The binder covers the N-terminal stretch of a bacterial ADP-ribosylglycohydrolase: two short, largely hydrophobic strands, the loop between them, and a nearby proline and arginine. Nothing here is measured in a lab; the structures and outcomes are all computed predictions.

Target: MSHVCPICAVVLEPMPRYPRYVCENCATRAVTAEGRPLVFGNEGLSGGFIAQYADTGEPYDSHACWIDGIPCHADEHRFGGIVIEVLA

Starting nanobody: EVQLVESGGGLVQPGGSLRLSCAASGGTDSYFAMGWFRQAPGKEREFVAAINTYNGNTAYADSVKGRFTISADNSKNTAYLQMNSLKPEDTAVYYCAKIYLDDEYDWGQGTLVTVSS

Numbering is sequential along each chain, not by an antibody scheme. Each round mutates the parent, the best binder so far. Mutations made together share one outcome.

## Round 1

Does binding get better or worse with N57Y and D103G, written N57->Y and D103->G?

Result: Most likely much worse. In the parent, N57 in CDR2 hydrogen-bonds to the backbone of target I7 and rests against C8, while D103 in CDR3 hydrogen-bonds to target H3. Tyrosine may be too bulky, and glycine has no side chain to offer H3. No reliable pose emerges.

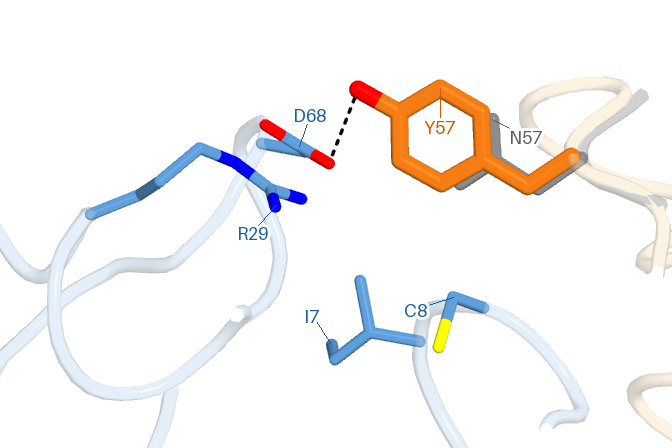
N57->Y beside target I7, C8, R29 and D68, with the old side chain gray, the new one orange and target residues blue. Throughout, dashed lines are the polar contacts of just the one model drawn; the description keeps to bonds found in a majority of the models.

## Round 2

Would N52->P, T58->K, D102->L and D103->K compromise the binder's hold?

Result: Yes, severely, in the prediction. Proline cannot reproduce N52's hydrogen bonds to the backbone of target P6 and I7, and leucine cannot keep D102's salt bridge to target R20. The binder settles elsewhere, with P52 against target V39 and K103 paired with target E58.

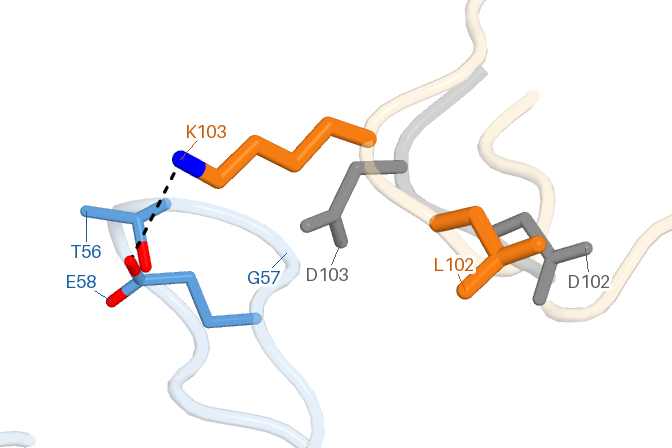
D103->K and D102->L near target T56, G57 and E58, with the old binder laid onto the new pose.

## Round 3

Do F32->I, T58->S, D102->L and D103->R increase binding, decrease it or leave it unchanged?

Result: Predicted binding decreases sharply. F32 in CDR1 covers target V4, C5 and P6, and isoleucine is smaller. CDR3 also trades two negative charges for a positive one near target R20, which plausibly repels it. The variant has no dependable placement.

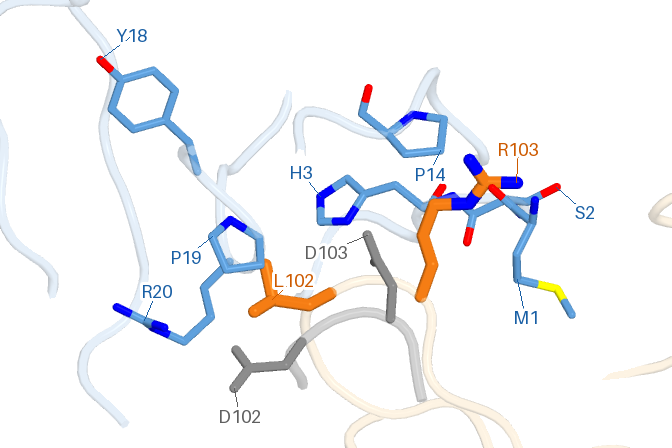
D103->R and D102->L near target H3, P19 and R20, laid onto the parent's pose.

## Round 4

Do F32->M, N55->Y, A59->M and L101->W disrupt association?

Result: Yes, heavy disruption is predicted. N55 hydrogen-bonds to the backbone of target I7, A59 lies on target A9 and V10, and L101 meets target P6 and R20. All three grow while F32 loses its ring. Crowding may be responsible, but there is no trustworthy pose to check.

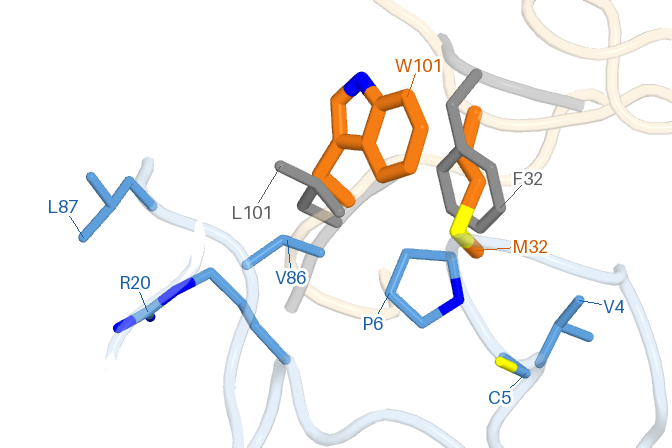
L101->W and F32->M near target V4, P6, R20 and V86, laid onto the parent's pose.

## Round 5

Do A33->I and D103->N make a better or a worse binder?

Result: Neither; predicted binding stays comparable. I33 reaches target P6 and A9, where alanine makes no lasting contact. N103 keeps the bond to target H3 and, with an amide that can donate hydrogen bonds, adds bonds to the backbone of V4 and P19. Binder Y54 meets target I70, but F32 loses its contacts, perhaps cancelling the gains. The parent stays.

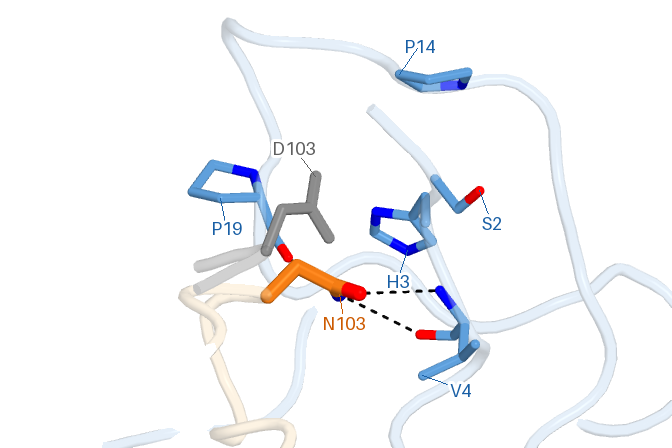
D103->N beside target H3, V4 and P19.

## Round 6

Do F32->Y and N52->A damage binding?

Result: They do; predicted binding suffers badly. Alanine lacks the amide that ties N52 to the backbone of target P6 and I7, and tyrosine brings a hydroxyl to a mostly nonpolar contact. Either could explain why the binder finds no clear position.

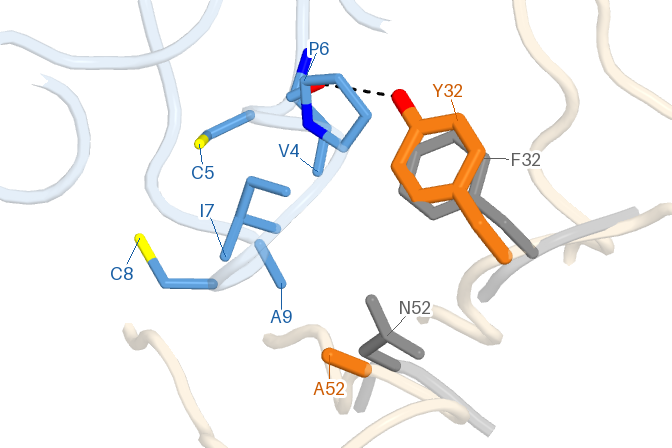
F32->Y and N52->A beside target V4 through A9.

## Round 7

Does binding get better or worse with T58->F, L101->N, D103->N and Y105->L?

Result: Most likely far worse. N103 is tolerated in round 5, so suspicion falls on the others. Position 101 turns polar beside target P6, position 58 grows, and Y105, which contacts target M1 and S2, loses its ring. The pose is uncertain.

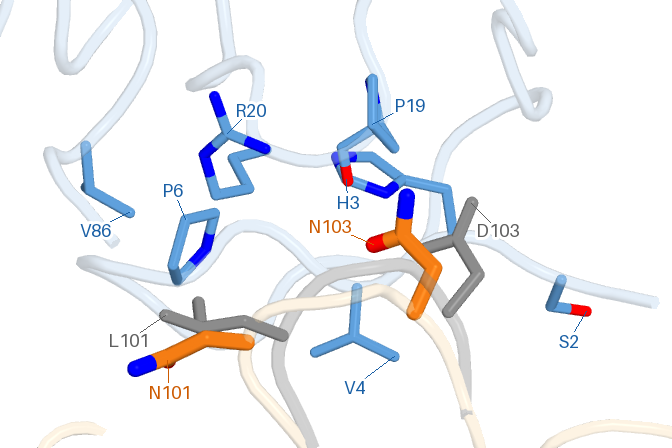
D103->N and L101->N near target H3, P6 and R20, laid onto the parent's pose.

## Round 8

Would N57->R and T58->N compromise the binder's hold?

Result: Unlikely; the hold is predicted to tighten. R57 gives up the hydrogen bond to target I7 but lies along I7 and C8 and forms a salt bridge with D68, despite the like charge of target R29 nearby. Binder N55 also gains a hydrogen bond to D68. N58 only grazes the target, so arginine is the likelier cause, though it is not tested alone. This becomes the parent.

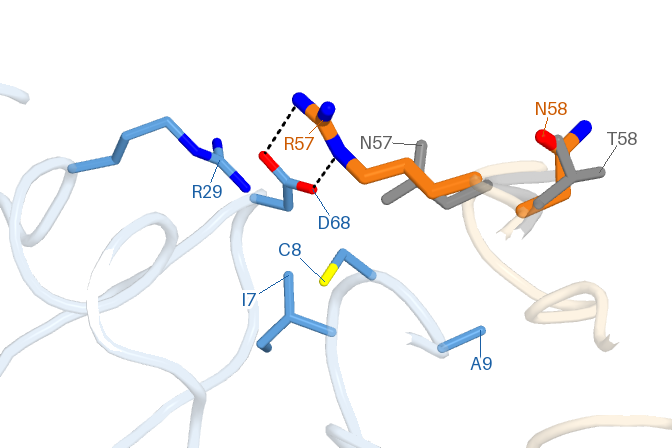
N57->R and T58->N beside target I7, C8, R29 and D68.

## Round 9

Do F32->Y, A50->P, I51->R and A59->L increase binding, decrease it or leave it unchanged?

Result: A large decrease is predicted. A50 and I51 only brush target A9, but proline and arginine could distort the strand leading into CDR2. Leucine at 59 may also crowd target A9 and V10. No convincing pose remains.

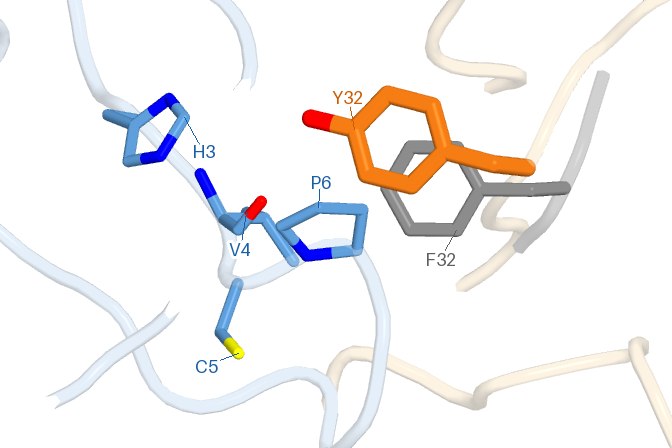
F32->Y near target V4, C5 and P6, laid onto the parent's pose.

## Round 10

Do N55->D, I99->L, D102->L and Y105->R disrupt association?

Result: Yes, severely, according to the prediction. D55 would put a negative charge beside target D68, and L102 cannot pair with target R20. The side chains facing target V4 (position 99) and S2 (position 105) change too. Without a reliable pose, these effects cannot be separated.

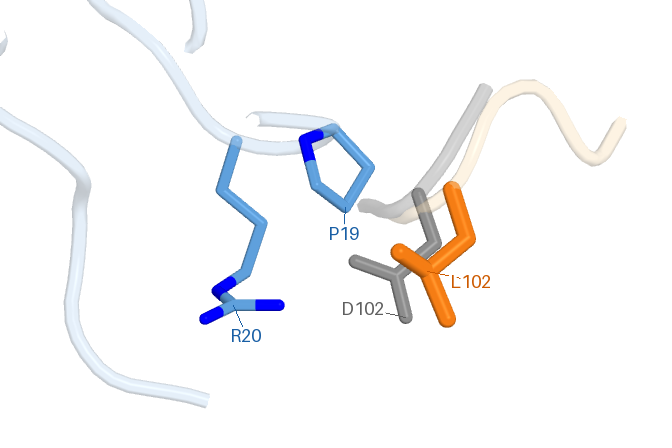
D102->L near target P19 and R20, laid onto the parent's pose.

## Round 11

Do Y31->T, A33->I, T53->V and D103->N make a better or a worse binder?

Result: A better binder, as modelled. I33 and N103 make the same contacts as in round 5, and F32 again lets go. Binder N55 now also rests against target D68. T31 only skims target I70 and V53 makes no lasting contact, so the contacts do not show why this set helps when round 5 is neutral. The parent's R57 and N58 may matter too. All four mutations are carried forward.

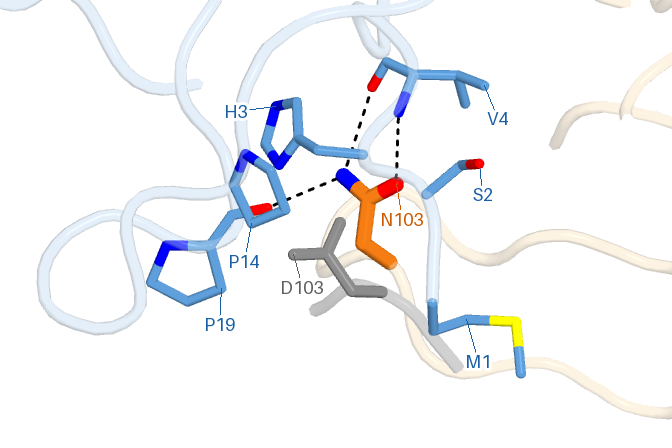
D103->N beside target H3, V4 and P19.

## Round 12

Do R57->Y, N58->T, L101->I and N103->K damage binding?

Result: They do; predicted binding falls steeply. Tyrosine cannot form R57's salt bridge with target D68, and lysine is unlikely to match N103's bonds to target H3, V4 and P19. Isoleucine also reshapes L101's contact with target P6 and V86. The binder has no settled placement.

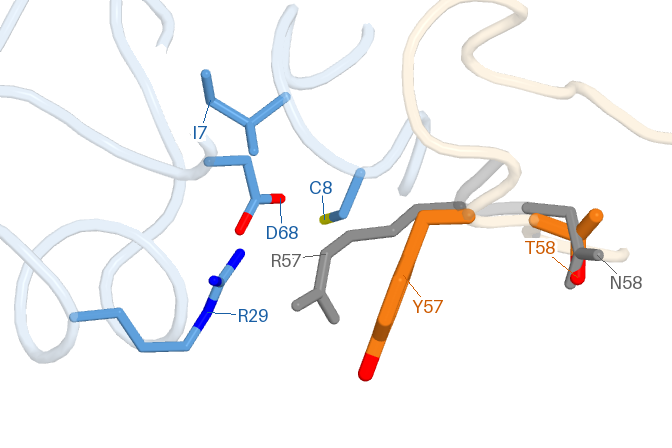
R57->Y and N58->T near target C8, R29 and D68, laid onto the parent's pose.

## Round 13

Does binding get better or worse with I33->F, N58->Y, N103->F and Y105->N?

Result: Most likely much worse. Phenylalanine at 103 has no side-chain hydrogen bonds to offer, and at 33 it may overfill the space by target P6 and A9. N105 offers less surface to target M1. No dependable pose is found.

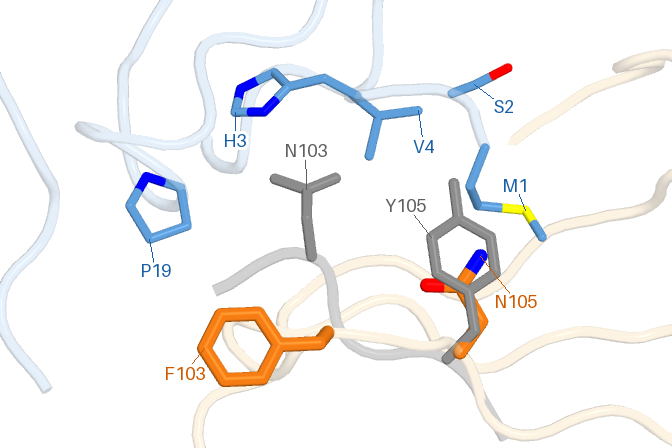
N103->F and Y105->N near target M1, S2, H3, V4 and P19, laid onto the parent's pose.

## Round 14

Would L101->Y and Y105->S compromise the binder's hold?

Result: Yes, a far weaker hold is predicted. S105 loses the contacts with target M1 and S2. Y101 keeps target P6 and V86 and reaches R20, but binder D102 loses its salt bridge there, perhaps displaced by the ring. R57 also stops packing against target D68. New contacts from binder F32 and N52 evidently do not compensate.

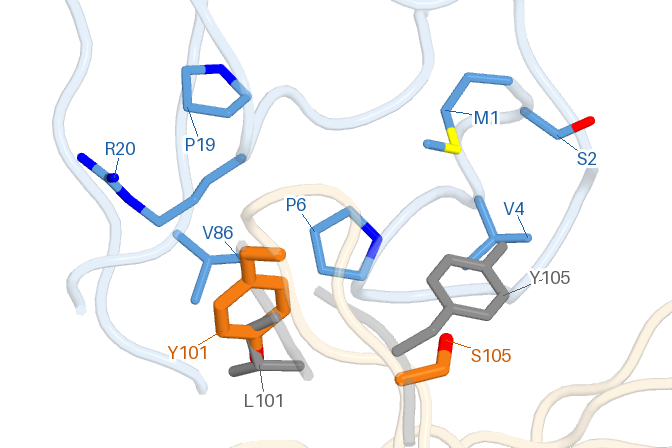
L101->Y and Y105->S beside target M1, S2, P6, R20 and V86.

## Round 15

Do A59->V and L101->F increase binding, decrease it or leave it unchanged?

Result: Predicted binding decreases greatly. V59 still meets target A9 and V10, and F101 adds target I70 to P6 and V86. Only R57's packing against target D68 is lost, so the contacts explain little of this drop.

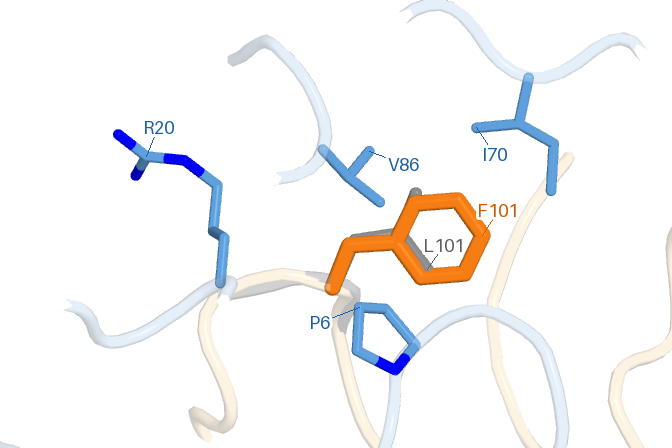
L101->F beside target P6, R20, I70 and V86.

## Round 16

Do A59->G and N103->V disrupt association?

Result: Yes, major disruption is predicted. Glycine removes the methyl group that sits on target A9 and V10, and valine removes the amide serving target H3, V4 and P19. Either loss could account for the lack of a reliable pose.

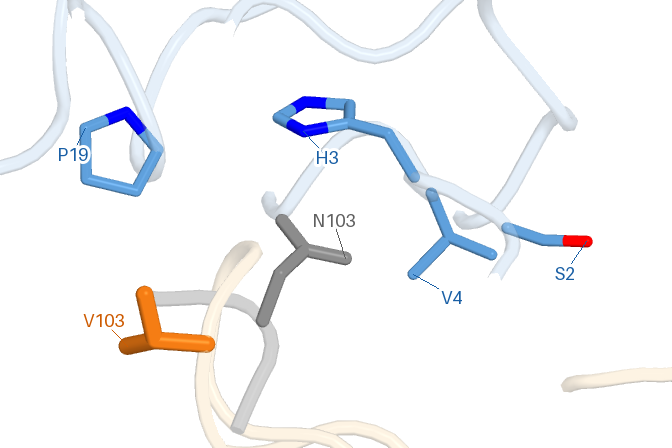
N103->V near target H3, V4 and P19, laid onto the parent's pose.

## What this target wants

The best design comes from round 11 and carries Y31->T, A33->I, T53->V, N57->R, T58->N and D103->N. Its interface is modelled with confidence, and it is predicted to bind far better than the start.

Final nanobody: EVQLVESGGGLVQPGGSLRLSCAASGGTDSTFIMGWFRQAPGKEREFVAAINVYNGRNAYADSVKGRFTISADNSKNTAYLQMNSLKPEDTAVYYCAKIYLDNEYDWGQGTLVTVSS

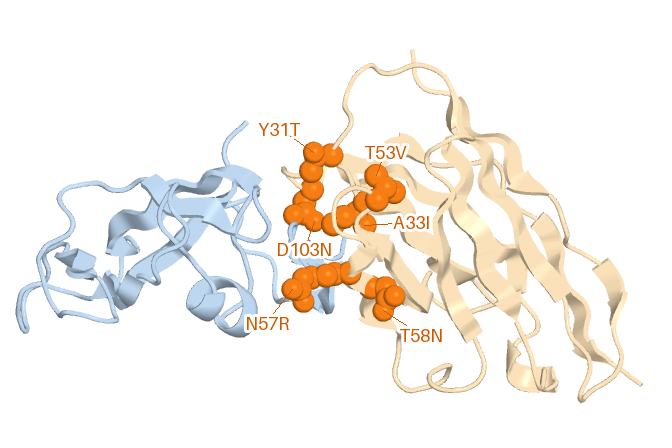
The final complex, with the target pale blue, the binder pale orange and side chains that differ from the start as orange spheres.

The predictions favor compact amides along the target's exposed backbone: N52 and N55 at target P6 and I7, and N103 at target H3, V4 and P19. They also favor two salt bridges, from binder R57 to target D68 and from binder D102 to target R20.

For the nonpolar surface, they favor modest aliphatic side chains: I33 on target P6 and A9, A59 on A9 and V10, I99 on V4, and L101 on P6 and V86. Aromatics sit around these, with binder Y105 and W107 on target M1, F47 on V11 and Y54 on I70.

The predictions argue against tyrosine at 57, leucine at 102, positive or nonpolar side chains at 103, and replacing N52, N55, A59, L101 or Y105. Each of these changes comes with other mutations, so the warnings are inferences from combinations.